# A nanobody against toxin CcdB

A lysine projects from a helix of toxin CcdB, next to an aspartate, so that opposite charges sit side by side in the site addressed here. The target comes from Hyphomicrobiales, and the binder is a nanobody of 119 residues. All structures and outcomes below are computed, and none comes from a binding experiment.

Target sequence: MARFRVYRLKQSETLVVDLQADLFDMLKTRIVAPLIPAHNIAHVMASLNPRATINGNAYVVAIHLLAAISLNELGELIGDLSNHRDKIVAATDFAFQGF

Starting nanobody: QVQLAETGGGLVQPGGARTLSCAASESISNALDVGWYRQAPGKPRELVAEILRRGDTNYGDSLKGRFTISRDNAANTVNLQMNNLAPEDTALYYCNAEILRRRGIYEYWGQGTQVTVSS

Here is the predicted structure of the unmutated complex.
Amino acid sequence: MARFRVYRLKQSETLVVDLQADLFDMLKTRIVAPLIPAHNIAHVMASLNPRATINGNAYVVAIHLLAAISLNELGELIGDLSNHRDKIVAATDFAFQGF
Amino acid sequence: QVQLAETGGGLVQPGGARTLSCAASESISNALDVGWYRQAPGKPRELVAEILRRGDTNYGDSLKGRFTISRDNAANTVNLQMNNLAPEDTALYYCNAEILRRRGIYEYWGQGTQVTVSS
């Protein structure tokens, strides 16, 4: 488990990206944001919902829907968004600082 | 305010090649994401190719290695080389840039350039 890895939740087809710093890997939960397929969204605020690509498919990272989930809920590893870190970090900063 | 201008569209025969170019009115060398999207009538807009700030590239799933994105920082352009074009590649192609400003990520789109592959 590592920051920016993408998992499918065990009880749904929802994809989530792990945003928790690796320093905190001892915790029983992960702070995640859901990935929403880009074609399912009528309106996107880029500062809070950055676009991301996984295996050639477009998603938005819904930073406004951050949640802590149990490690037991994380299912299949789908991919890694570490190459999108600059956009994701900008979005989490925007969510908490407004800038 | 960044303005993006696409050129290079037009009519092309199946199997042909074409290069699209996107000129930016401001430097995009530090953009978080620059890329190309396309939209055929009645279909959602889809990713064609993108370059992330640190140099990684991503391509849309359906392109089968036929397209190549590149960035020319000196010319301040983003280029899309398209090879072995087929009728299903007919679409309006849009340039996109995401730029970090003090007040967040700003997204800019061009007006689009039509690529039509005759059957």

Numbering is sequential along each chain and follows no antibody scheme. In the starting model that lysine, the target's K87, is met by the binder's CDR1 and CDR3, while CDR2 forms salt bridges to the neighboring D86. The site extends to the target's strand residues R51 and T53 and a loop carrying A46 and S47. Each candidate is made from the running best and compared with it.

## CDR3 and the target's S47 and R51

The first candidate carries R103→K in CDR3, where the arginine only grazes the target's S47 and F94. The substitution is predicted to be neutral, and the starting design remains the running best. Lysine grazes the same residues and keeps the positive charge, so the interface probably registers little difference.

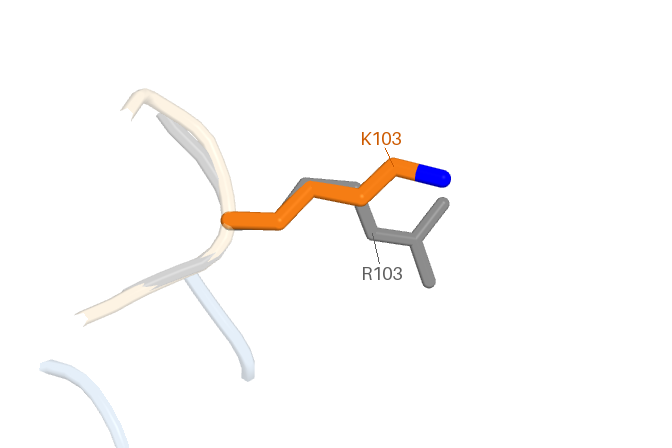
The binder's R103→K, with no target residue near enough to draw; close-ups show the old side chain in gray, the new one in orange and target residues in blue. Dashes in these pictures mark polar contacts in a single prediction; the description keeps to bonds found in a majority of the models.

Y59→W and I105→E come together. In CDR2, Y59 has only a glancing contact with the target's G56, while I105 in CDR3 rests against A46, S47, K87 and A90 and hydrogen-bonds to S47 through its backbone. Computed binding goes down sharply, and no reliable complex emerges. A carboxylate may be ill suited to the largely nonpolar contacts of I105, but the tryptophan could contribute too.

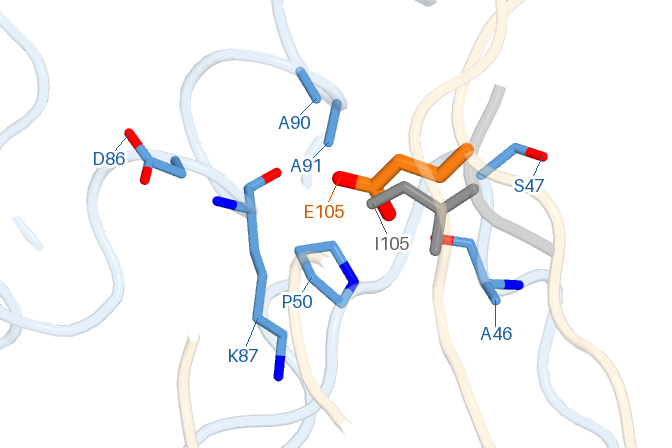
The binder's I105→E with the target's A46, S47, P50, D86, K87, A90 and A91.

Next are N96→Q and E107→D, both in CDR3. N96 has no consistent contact with the target, and E107 forms a salt bridge with its R51. The candidate outperforms the starting design in silico and becomes the running best. D107 keeps the salt bridge, Q96 brushes R51, and the binder's E98 gains a hydrogen bond to the R51 backbone, although I105 loses contact with A90. A shorter acid and a longer amide may seat the loop better around R51, but neither can be credited alone.

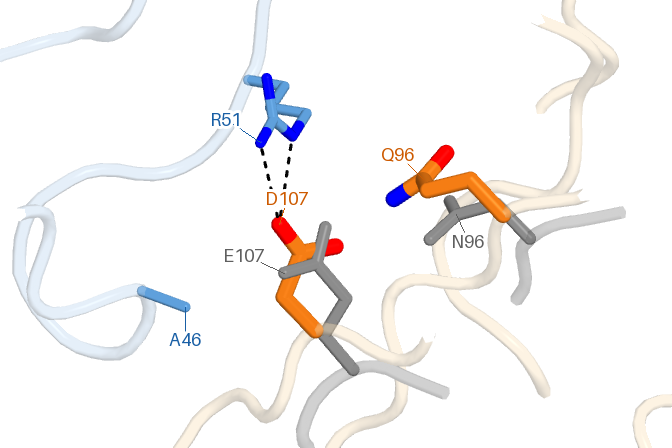
The binder's E107→D and N96→Q with the target's A46 and R51.

L100→Y puts an aromatic ring where a CDR3 leucine lies against the target's A90. The result is a predicted loss, and leucine stays. Tyrosine still reaches A90 and the binder's I105 regains it, while D33 no longer lies against K87. The ring may nudge its neighbors, though these contacts do not clearly explain the loss.

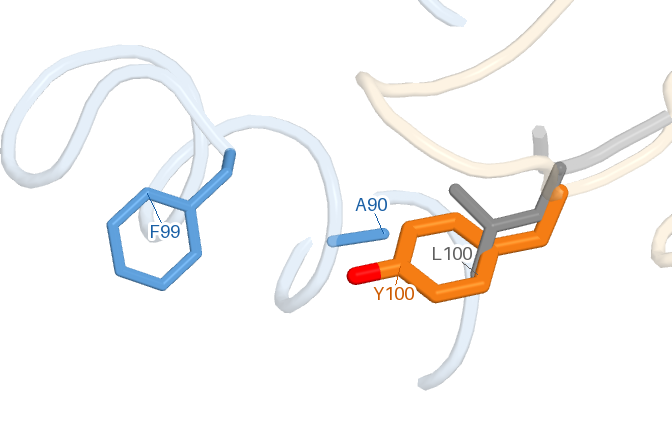
The binder's L100→Y with the target's A90 and F99.

I105→W enlarges the CDR3 residue that now leans on the target's K87 and hydrogen-bonds to S47 through its backbone. This candidate is a much poorer predicted binder, with no trustworthy pose. Tryptophan is hydrophobic too, so size or shape is the likely problem: the indole may not fit between the S47 loop and the K87 helix.

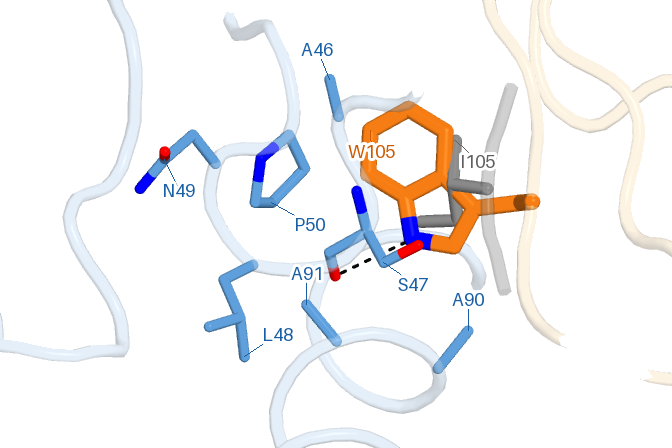
The binder's I105→W with the target's A46, S47, L48, N49, P50, A90 and A91.

Q96→I replaces the glutamine that brushes the target's R51 with a branched hydrocarbon. It is predicted to be strongly deleterious, and the binder cannot be placed with confidence. So light a contact hardly explains the result. Both asparagine and glutamine support a modelled complex, which suggests a preference for a polar side chain near R51, or an effect on the shape of CDR3.

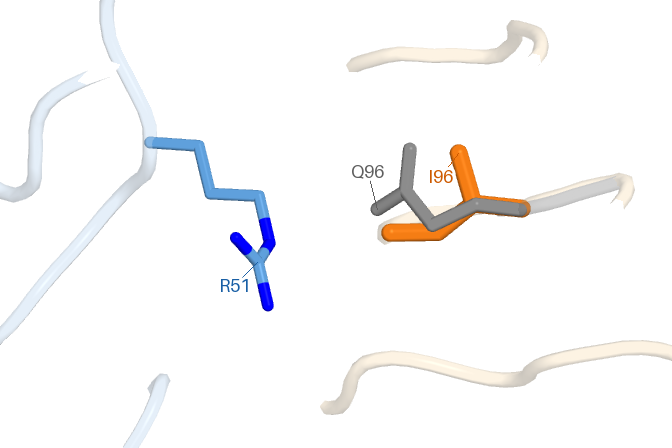
The binder's Q96→I, laid onto the earlier design's pose, with the target's R51.

## Around the target's D86, K87 and T53

In CDR1, L32→T shortens a leucine that lies across the target's D86 and K87. The candidate underperforms badly in silico and yields no dependable pose. Charged residues have nonpolar stems, and leucine probably covers these in a way that the smaller, more polar threonine cannot.

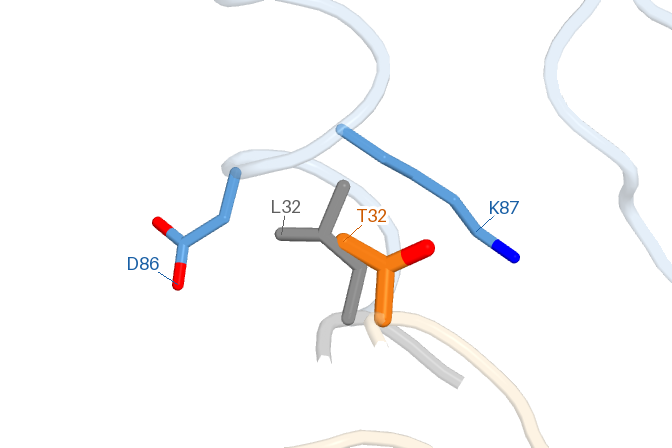
The binder's L32→T with the target's D86 and K87.

I105→D brings a short acid to the position that touches the target's K87 and bonds to S47 through its backbone. A large predicted loss follows, with no credible complex. The nearby lysine might seem to invite an acid, but the binder's D33 and E98 already pair with it. Taken with the glutamate and tryptophan candidates, this suggests a need for a nonpolar side chain of moderate size.

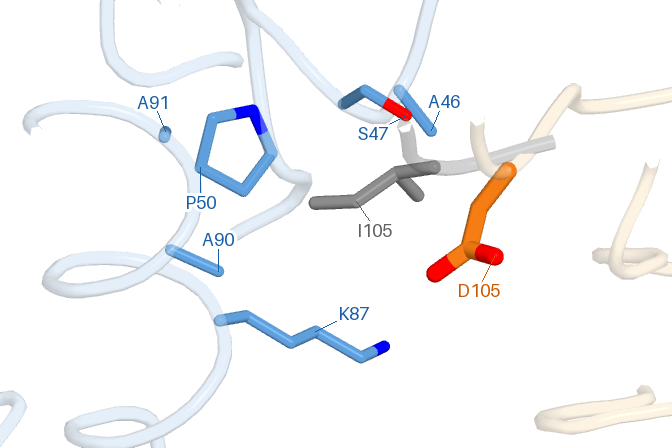
The binder's I105→D with the target's A46, S47, P50, K87, A90 and A91.

R54→S and Y59→P both alter CDR2. R54 forms a salt bridge with the target's D86 while sitting near the like-charged R85, and Y59 skims G56. Computed binding falls steeply, and the pose becomes uncertain. Serine cannot keep the salt bridge and proline may distort the backbone, so either or both could be responsible.

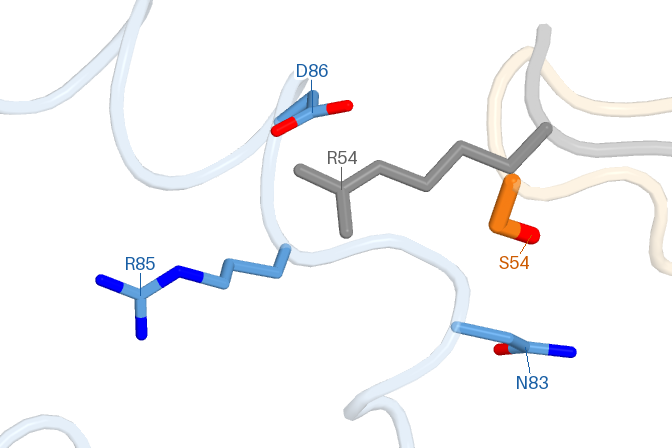
The binder's R54→S with the target's N83, R85 and D86.

N58→G removes a CDR2 side chain that rests on the target's T53. This is a far poorer predicted binder, for which no convincing complex is found. Glycine gives up the side-chain contact and makes the backbone more flexible, which may loosen this part of CDR2.

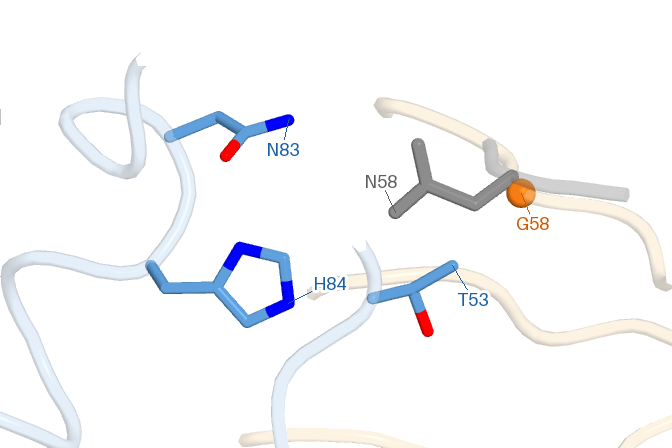
The binder's N58→G with the target's T53, N83 and H84.

The next candidate combines L32→I, at the leucine spanning the target's D86 and K87, with N58→S, at the asparagine against T53. It underperforms the running best in silico and is set aside. S58 still meets T53, but I32 reaches only K87. The binder's D33 also loses its close contact with K87, as does R53 with D86. Isoleucine branches nearer the backbone and may cover the helix less well, although the serine's share is unknown.

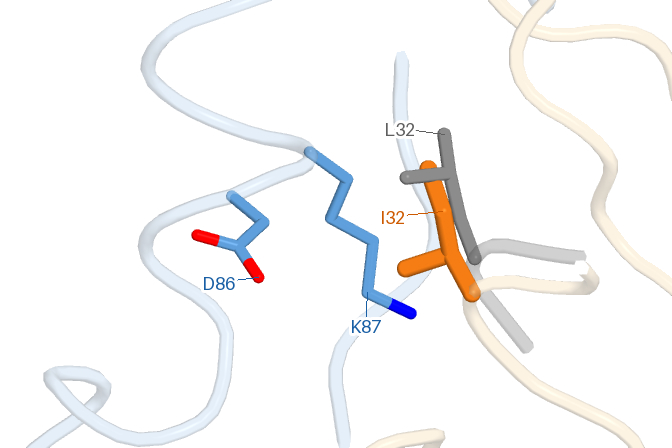
The binder's L32→I with the target's D86 and K87.

D33→S removes a CDR1 acid that lies against the target's K87 and forms a salt bridge with it. Computed binding goes up, and this becomes the running best. Serine makes only faint contact with K87, while the binder's E98 now lies against that lysine, and R54 is no longer close to the target's R85. K87 may be served well enough by E98, making a second acid costly to desolvate for little return. A salt bridge in a model is not necessarily a net benefit.

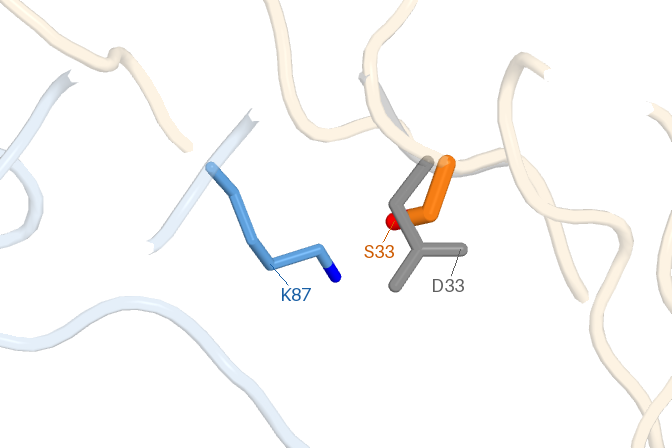
The binder's D33→S with the target's K87.

## The span from R51 to F94

D107→G deletes the CDR3 side chain that forms a salt bridge with the target's R51. The predicted loss is large, and no reliable pose remains. Both glutamate and aspartate make this bridge, so an acid probably helps hold CDR3 in place, though the flexibility of glycine may add to the cost.

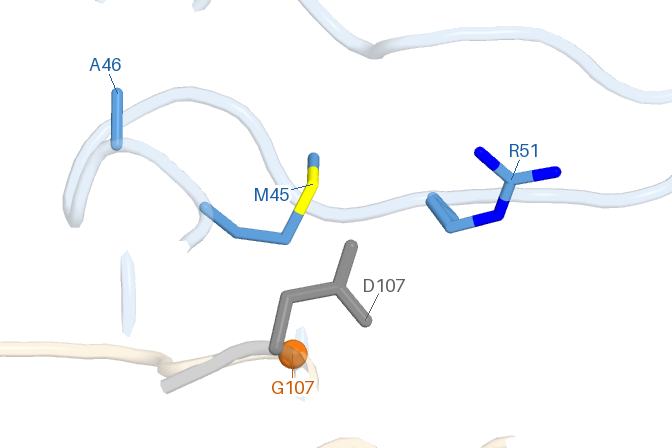
The binder's D107→G with the target's M45, A46 and R51.

L32→I returns, this time with N58→F. The leucine covers the target's D86 and K87, and the asparagine sits against T53. The pair is predicted to be severely deleterious and leaves the binder without a confident placement. The same isoleucine kept a pose alongside S58, which points to the bulk of phenylalanine as an added problem. The comparison is imperfect because position 33 has changed in between.

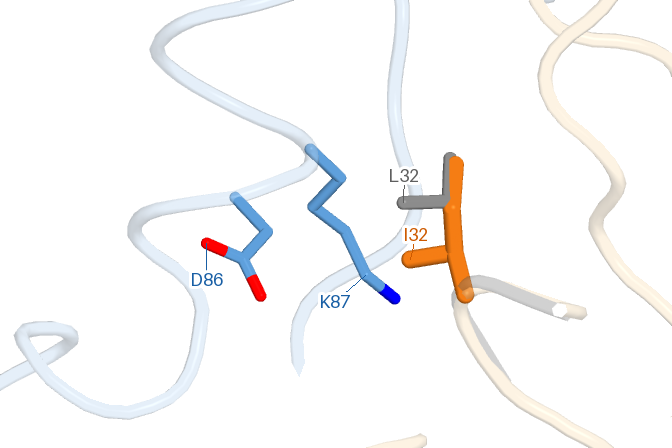
The binder's L32→I, laid onto the earlier design's pose, with the target's D86 and K87.

G104→R adds a long, basic side chain to CDR3 where glycine has only passing contact with the target's S47 and F94. The candidate is a better predicted binder and takes over as the running best. R104 lies against F94 and hydrogen-bonds to the backbone of F99, and the binder's R103 now rests on F99 too. Arginine probably suits this edge because it can lie along an aromatic ring while donating a hydrogen bond.

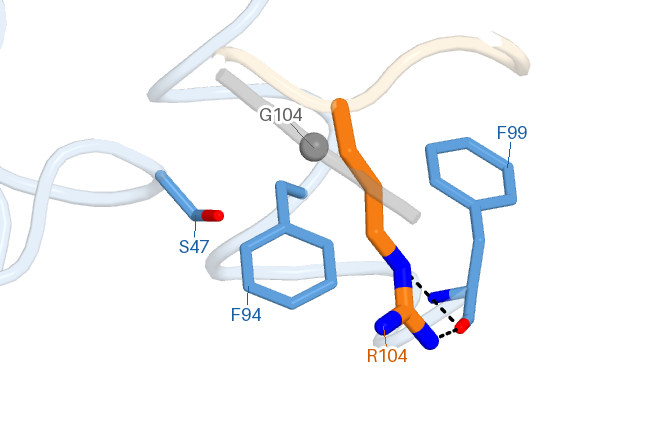
The binder's G104→R with the target's S47, F94 and F99.

R54→F exchanges the CDR2 arginine paired with the target's D86 for an uncharged ring. Computed binding goes down, so arginine is kept. Phenylalanine scarcely reaches D86, the binder's R53 loses its close contact there, and R104 loses its hydrogen bond to F99. The missing salt bridge is the likeliest cause, consistent with the earlier candidate containing S54.

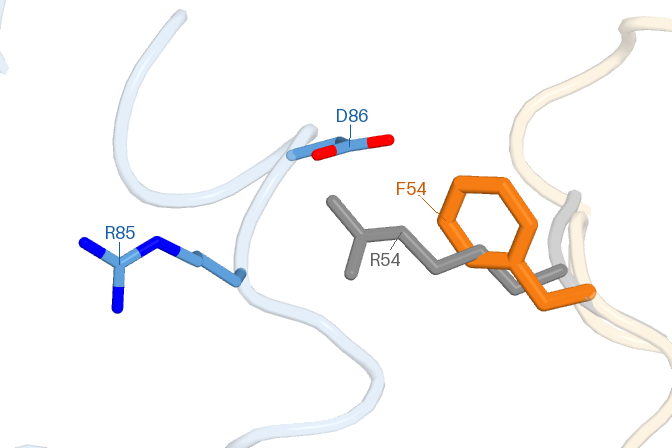
The binder's R54→F with the target's R85 and D86.

R103→E reverses the charge of the CDR3 residue now resting on the target's F99. It underperforms by a wide margin in silico, with no dependable complex. Lysine was tolerated here before R104 arrived, so positive charge may matter more than the exact side chain. F99 ends the modelled chain, and its terminal carboxylate could repel a glutamate.

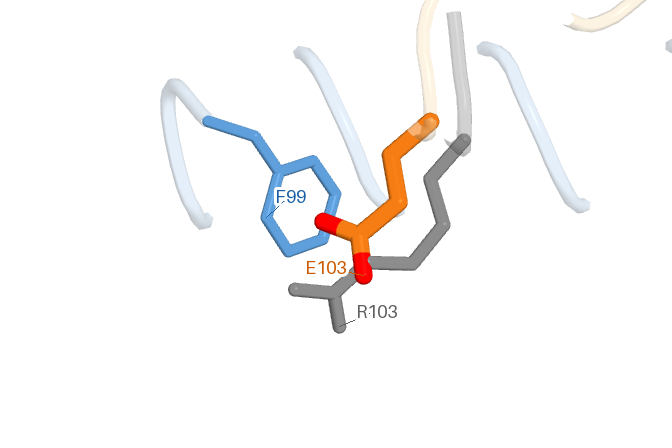
The binder's R103→E, laid onto the earlier design's pose, with the target's F99.

## The interface as a whole

The best design overall carries D33→S, N96→Q, G104→R and E107→D. It is a far better predicted binder than the start, and its interface is modelled with confidence.

Final nanobody: QVQLAETGGGLVQPGGARTLSCAASESISNALSVGWYRQAPGKPRELVAEILRRGDTNYGDSLKGRFTISRDNAANTVNLQMNNLAPEDTALYYCQAEILRRRRIYDYWGQGTQVTVSS

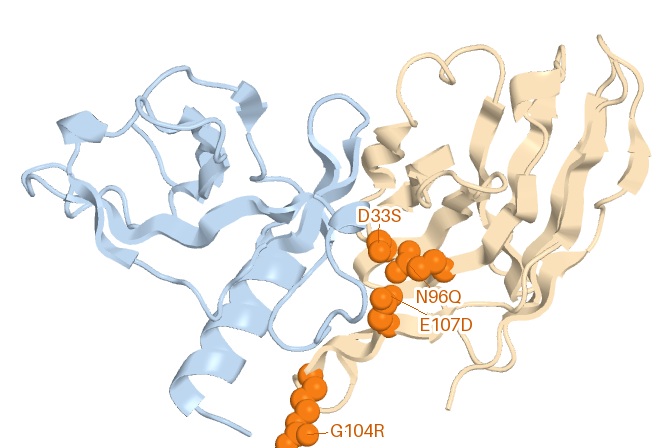
The final complex, with the target in pale blue, the binder in pale orange and side chains that differ from the start as orange spheres.

Along the target's D86 and K87, the predictions favor leucine at binder position 32, arginine at 54 to pair with D86, and serine over aspartate at 33, leaving E98 to pair with K87. Between the S47 loop and that helix they favor isoleucine at 105, with leucine over tyrosine nearby at 100. Near R51 they favor an acid at 107 and an amide at 96, with aspartate and glutamine the better combination tried. Toward F94 and F99 they favor arginine at 104 and a basic residue at 103, and against T53, asparagine at 58. The binder's E50, L52, R53 and D56 also contact T53, N83, H84 and D86, but their preferences are untested.

The predictions argue against acids at 103 or 105, tryptophan at 105, isoleucine at 96, glycine at 58 or 107, threonine at 32 and phenylalanine at 54. With less certainty, because they were tried only alongside other substitutions, they also disfavor isoleucine at 32 and a large ring at 58.